# Substitutions in a helical minibinder against a Chromatiaceae polyketide cyclase family protein

Target sequence: MIKAQASTLIRRPPAPVFEFVADNFHRNYPRWSPEVKQFQVLSEGAIRTGWRARQVRVDVGRRTEATFRVSGYEPGRRLSFEGISRPFRVDYRFEPVHHHTRVTFTFELPRLELMWRPFERLIRATVQDSAERLVQNVKRLAEAELPAPDLRSPSGDALD

Starting binder sequence: MTREEKIRRVESLIQETEDDMRMRRILSRQLYAELREEGSEAAEQFMREHRVLERTFFRESREELRRLRRELEELKRQ

The target was a Chromatiaceae protein of the polyketide cyclase / dehydrase and lipid transport family, or possibly one domain of it. Its site combined a hydrophobic patch (Val60, Met115, Trp116, Pro118, Phe119, Leu122 and Ile123) with the backbone of Gly61 and the charged Asp59, Arg62, Arg63 and Arg121. The 78-residue binder met it mainly through helix 1, with support from helix 2.

All structures and effects on binding were computed, not measured, and may be mistaken. Each step started from the baseline, the best design up to that point, and was compared with it.

## Step 1: Arg24Tyr and Arg29Glu

Two arginines in the binder's helix 1 changed together. Arg24 had hydrogen-bonded to the backbone of target Met115 and rested against Trp116 and Phe119, while Arg29 had no lasting contact. The variant was predicted to bind more tightly and became the baseline. Tyr24 kept both aromatic neighbours without the hydrogen bond, and Glu29 stayed off the target. Ring packing may have helped, but this step could not separate the substitutions.

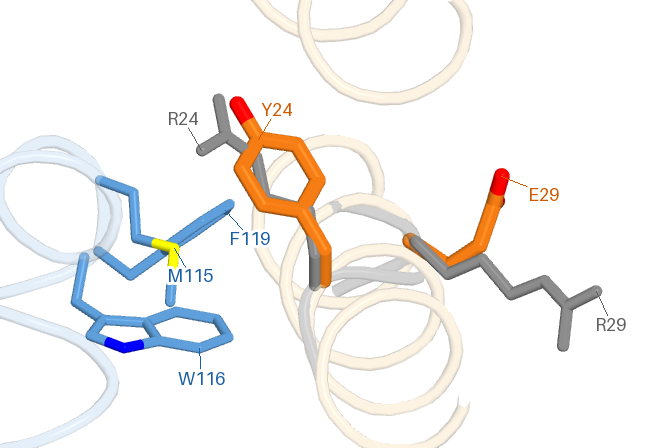
Arg24Tyr and Arg29Glu, with old side chains in gray, new ones in orange, and target Met115, Trp116 and Phe119 in blue. In every panel, a dashed line is a polar contact in that particular model; only those that persist from model to model count as bonds in the text.

## Step 2: Arg22Gln

Binder Arg22 lay against Gly61 in a target loop. Glutamine was predicted to be harmless, and the baseline stood. It only grazed Gly61, suggesting that close packing there mattered little in this design.

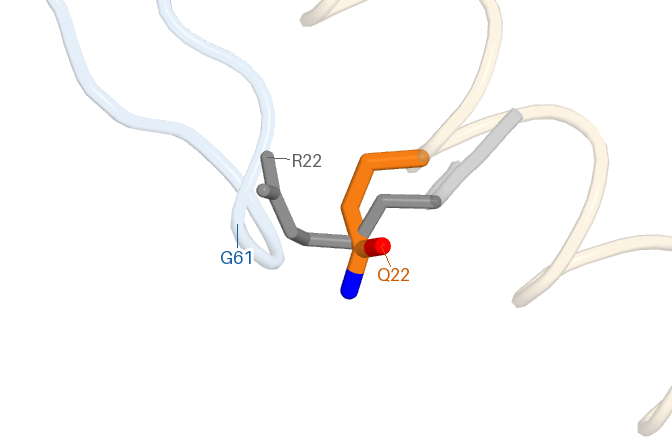
Arg22Gln beside target Gly61.

## Step 3: Leu27Gln

Binder Leu27, in helix 1, sat among target Trp116, Phe119 and Ile123. With glutamine there, the design was expected to be a much weaker binder. No reliable bound arrangement emerged, but burying a polar amide among hydrophobic side chains was probably costly.

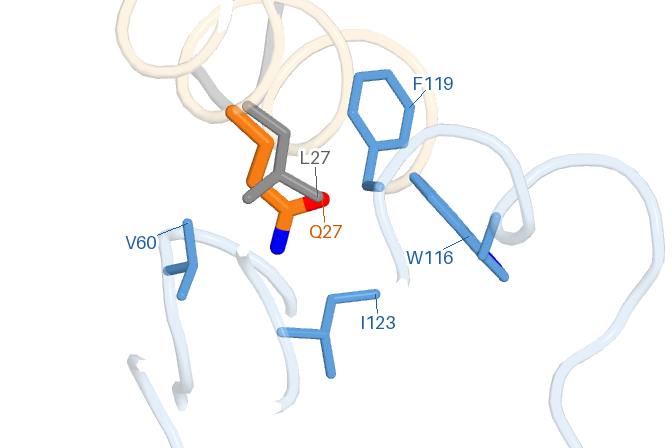
Leu27Gln laid onto the earlier design's pose, with target Val60, Trp116, Phe119 and Ile123.

## Step 4: Leu31Glu

One turn further along, binder Leu31 touched target Phe119 and Leu122. Glutamate was predicted to be very harmful. The model could not place this variant with confidence. A carboxylate presumably suited those nonpolar neighbours poorly, even with target Arg121 nearby.

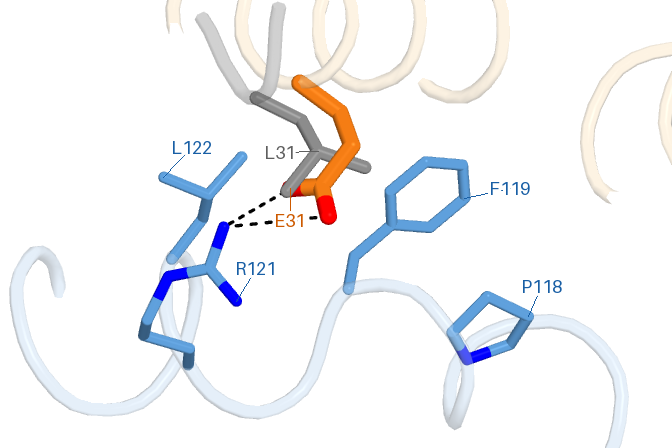
Leu31Glu with target Pro118, Phe119, Arg121 and Leu122.

## Step 5: Leu27Tyr

Tyrosine replaced binder Leu27 against target Trp116, Phe119 and Ile123. Predicted binding was about the same, so leucine stayed. Tyr27 kept those partners and reached Leu122. Elsewhere, binder Ser12 hydrogen-bonded to target Arg63 and binder Tyr24 to the backbone of target Met115, which binder Leu53 also touched. The patch apparently accepted a large ring, although the added contacts brought no net gain.

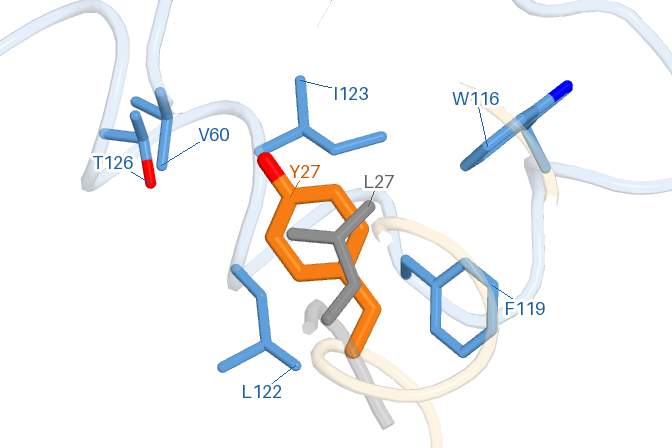
Leu27Tyr among target Val60, Trp116, Phe119, Leu122, Ile123 and Thr126.

## Step 6: Leu27Val

Binder Leu27, still against target Trp116, Phe119 and Ile123, was changed to valine. The variant was predicted to bind far more weakly, and its position on the target was uncertain. Hydrophobicity alone seemed insufficient: valine has a shorter reach than leucine and is less favorable in a helix.

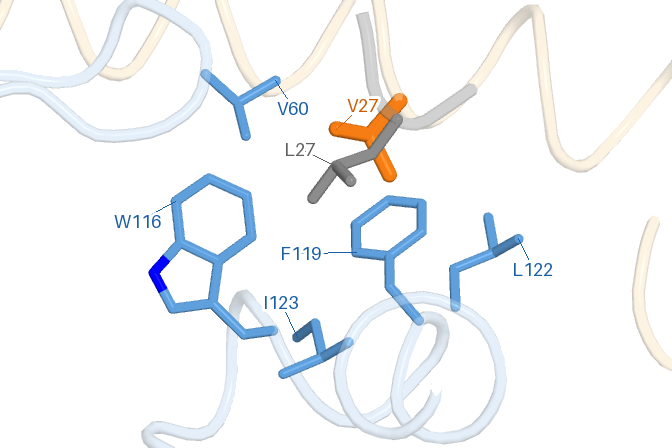
Leu27Val with target Val60, Trp116, Phe119, Leu122 and Ile123.

## Step 7: Asp20Asn

In helix 1, binder Asp20 formed a salt bridge with target Arg62 and touched Trp116. The asparagine variant was expected to be a stronger binder and was carried forward. Asn20 hydrogen-bonded to Arg62 and still met Trp116. A neutral amide may have shed water more easily beside that ring while keeping a polar link.

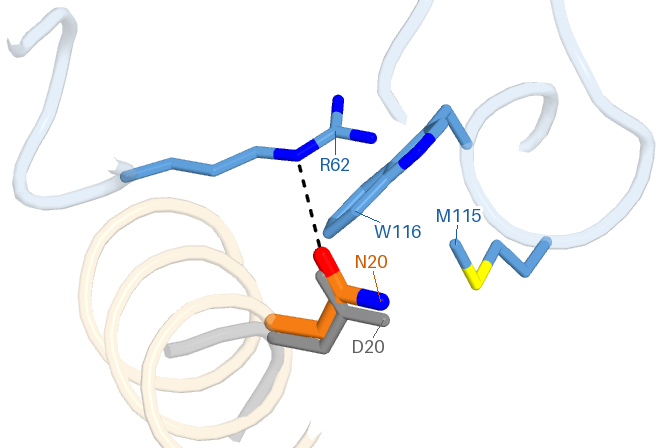
Asp20Asn near target Arg62, Met115 and Trp116.

## Step 8: His50Tyr

From helix 2, binder His50 leaned on the target loop at Pro118 and Phe119. Tyrosine was predicted to be strongly harmful. It retained both partners, while binder Tyr24 gained packing and a backbone hydrogen bond with target Met115, and binder Leu53 reached Pro118. These contacts did not explain the loss.

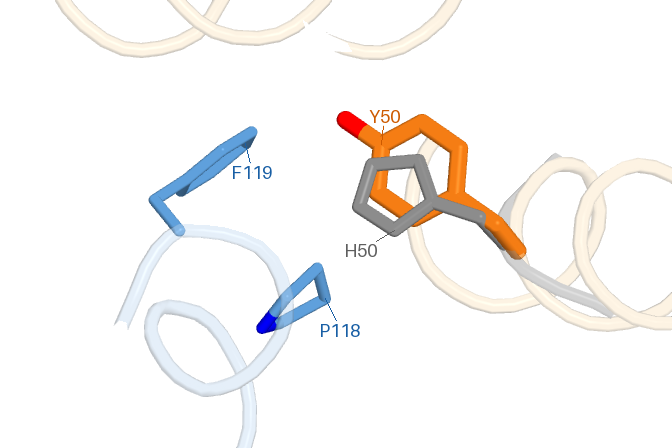
His50Tyr with target Pro118 and Phe119, the old binder laid onto the new pose.

## Step 9: Gln15Arg

Binder Gln15, in helix 1, rested against Arg63 on a target strand. Arginine left predicted binding essentially unchanged and was not adopted. It brought two positive charges close together, a repulsion perhaps softened by water and flexible side chains.

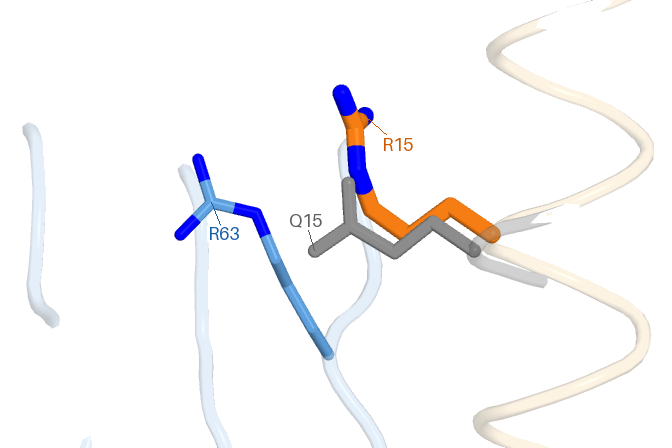
Gln15Arg next to target Arg63.

## Step 10: Tyr24Arg

Binder Tyr24, lying against target Trp116 and Phe119, reverted to arginine while Glu29 remained. This design was predicted to bind much more weakly. Arg24 touched both rings and recovered its hydrogen bond to the backbone of target Met115, a residue binder Asn20 now also met. The reversion isolated position 24, suggesting that aromatic packing outweighed that bond and that tyrosine had driven the gain in step 1.

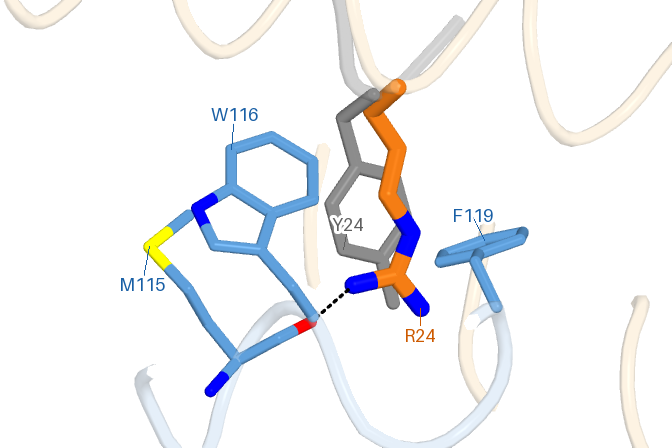
Tyr24Arg with target Met115, Trp116 and Phe119.

## Step 11: Leu27Arg

In this baseline, binder Leu27 contacted target Val60 as well as Trp116, Phe119 and Ile123. A far weaker binder was expected with arginine. Arg27 kept all but Val60, while binder Ile26 also lost Val60 and binder Met23 lost target Arg62. A charge in the hydrophobic patch probably both cost energy and unsettled neighbouring residues.

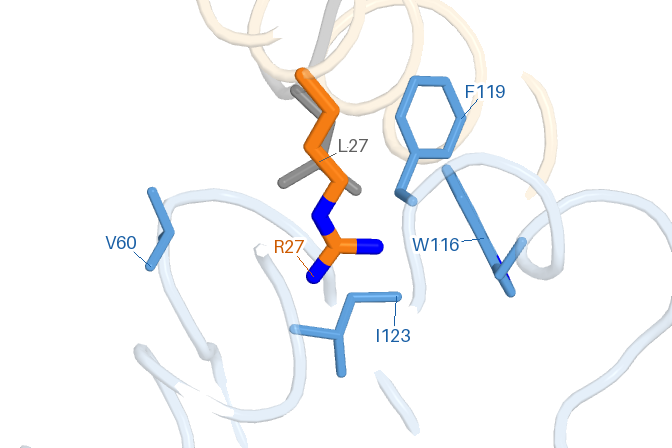
Leu27Arg among target Val60, Trp116, Phe119 and Ile123.

## Step 12: Asn20Asp and His50Asn

Binder Asn20 had hydrogen-bonded to target Arg62 and touched Trp116, and binder His50 had met target Pro118 and Phe119. Together, the substitutions were predicted to be very harmful. Asp20 restored the salt bridge and kept Trp116, whereas Asn50 lost Phe119 and scarcely reached Pro118. Step 7 had already disfavored aspartate; reduced loop packing may have added to the loss, but His50Asn was never tested alone.

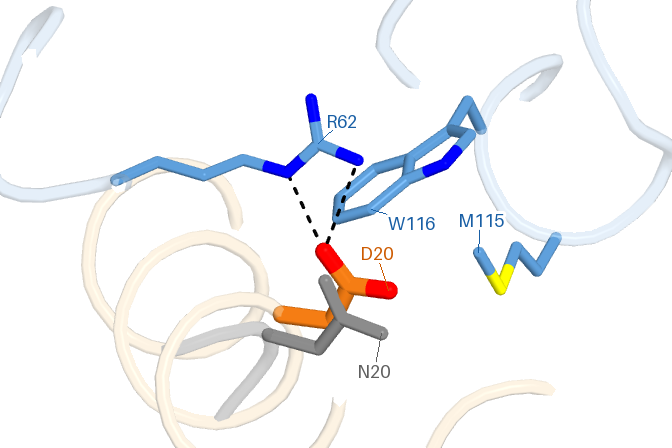
Asn20Asp near target Arg62, Met115 and Trp116.

## Step 13: Arg22Ala

Binder Arg22 now hydrogen-bonded to the backbone of target Gly61 besides lying against it. With alanine, the design was predicted to bind far more weakly. Ala22 made no persistent contact. Since glutamine had been tolerated in an earlier baseline, the position may have needed length and polarity more than charge.

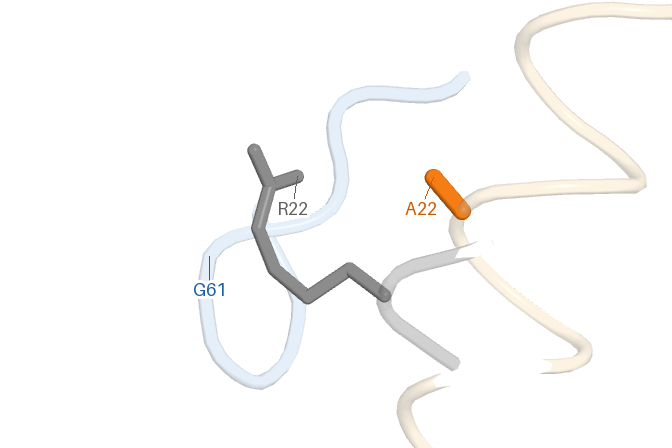
Arg22Ala beside target Gly61.

## Step 14: Met23Phe and Leu31Tyr

Aromatic rings replaced binder Met23, which touched target Val60, Arg62 and Trp116, and binder Leu31, which touched target Phe119. The result was expected to be a much weaker binder, and no dependable complex was modelled. Either rigid ring could have crowded the interface, and neither could be singled out.

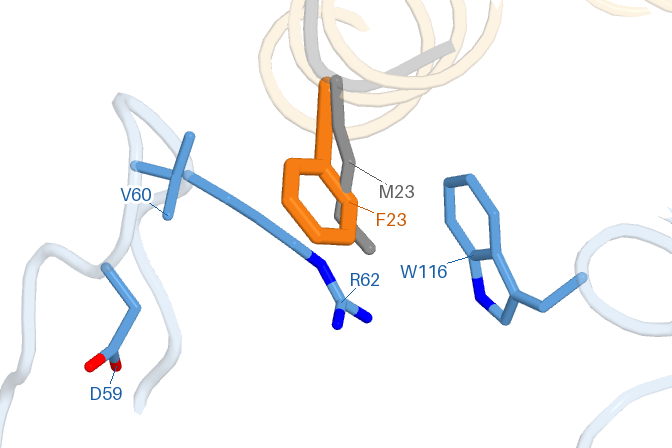
Met23Phe with target Asp59, Val60, Arg62 and Trp116.

## Step 15: Gln15Trp

Tryptophan took the place of binder Gln15 against target Arg63. The variant was predicted to bind more weakly. Trp15 merely brushed Arg63, and binder Asp19 traded packing against target Arg62 for a salt bridge. Binder Arg22 and Ile26 lost their packing with target Gly61 and Val60, respectively, so the bulky ring may have shifted helix 1.

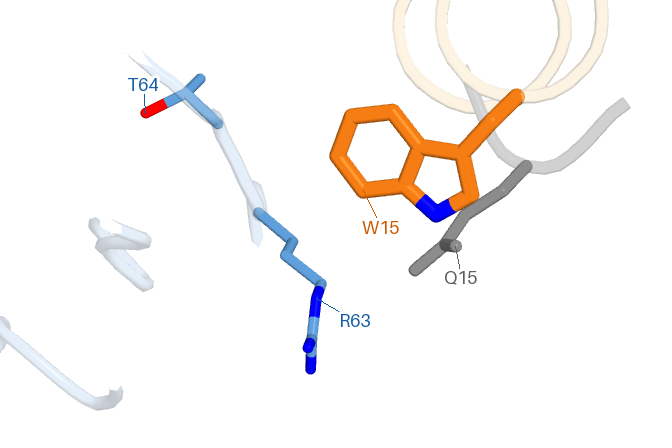
Gln15Trp next to target Arg63 and Thr64.

## Step 16: Gln45Glu

Binder Gln45, in helix 2, had no stable contact with the target. Glutamate was predicted to be harmless but no improvement, so the baseline remained. Glu45 also stayed clear of the interface, which likely explained the indifference.

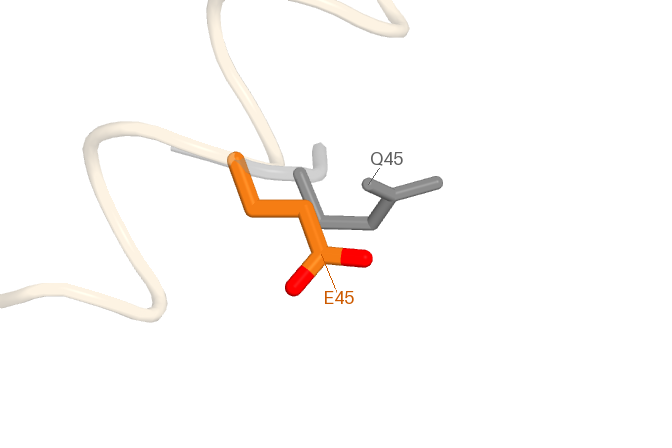
Gln45Glu, with no target residue close enough to draw.

## Step 17: Phe46Arg

The neighbouring binder residue, Phe46, likewise had no regular partner on the target. Arginine was predicted to be helpful and entered the baseline. Arg46 hydrogen-bonded to the backbone of target Pro118, although binder Leu31 lost target Phe119. The long side chain probably helped by reaching a loop carbonyl with a donor that phenylalanine lacks.

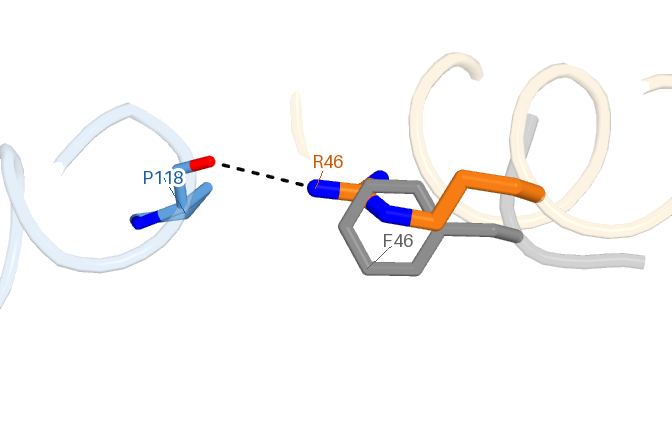
Arg46 and the phenylalanine it replaced in Phe46Arg, beside target Pro118.

## Step 18: Arg22Ala

Alanine was tried again at binder Arg22, which still touched target Gly61 and bonded to its backbone. Once more, the variant was predicted to bind far more weakly. Ala22 had no lasting contact. Binder Leu27 lost target Val60, binder Leu31 moved from target Leu122 to Phe119, and binder Arg46 lost its bond to target Pro118 as binder His50 gained contact there. Arg22 may therefore have helped to position the whole binder.

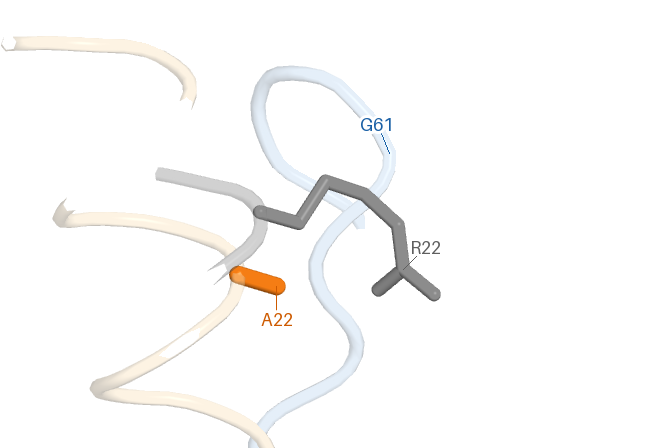
Arg22Ala with target Gly61.

## The final design

The best design came from step 17: MTREEKIRRVESLIQETEDNMRMYRILSEQLYAELREEGSEAAEQRMREHRVLERTFFRESREELRRLRRELEELKRQ

It carried Asp20Asn, Arg24Tyr, Arg29Glu and Phe46Arg. Its interface was modelled with confidence, and it was predicted to bind far more tightly than the starting binder.

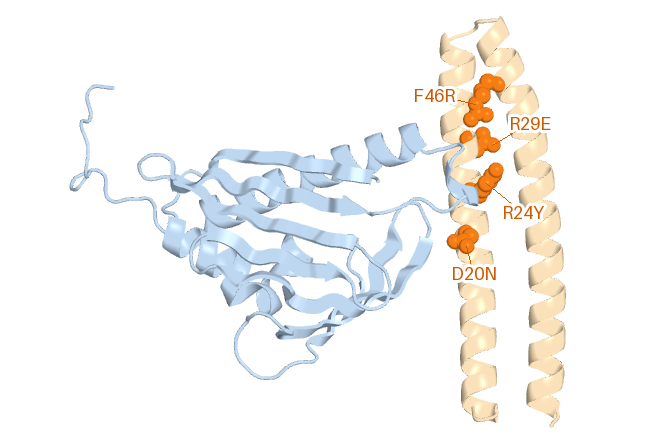
The final complex, with the target pale blue, the binder pale orange, and side chains that differ from the start as orange spheres.

## What the target wants from a binder

The predictions favored a hydrophobic face on helix 1, built from binder Met23, Tyr24, Ile26, Leu27 and Leu31, over target Val60, Trp116, Phe119, Leu122 and Ile123. Position 24 preferred an aromatic ring to arginine, and position 27 needed a large, mostly nonpolar side chain such as leucine or tyrosine.

Around that face they favored hydrogen bonds: a neutral amide at binder position 20 for target Arg62, and long donors at 22 and 46 for the backbones of target Gly61 and Pro118. Histidine remained the best residue tried at 50. Binder Glu34 paired with target Arg121, and binder Phe57 covered target Met115, but neither was varied.

The predictions argued against glutamine, arginine or valine at binder position 27, glutamate at 31, alanine at 22, tyrosine at 50, tryptophan at 15, and rings at 23 and 31 together. Extra contacts or a salt bridge did not by themselves mean tighter predicted binding.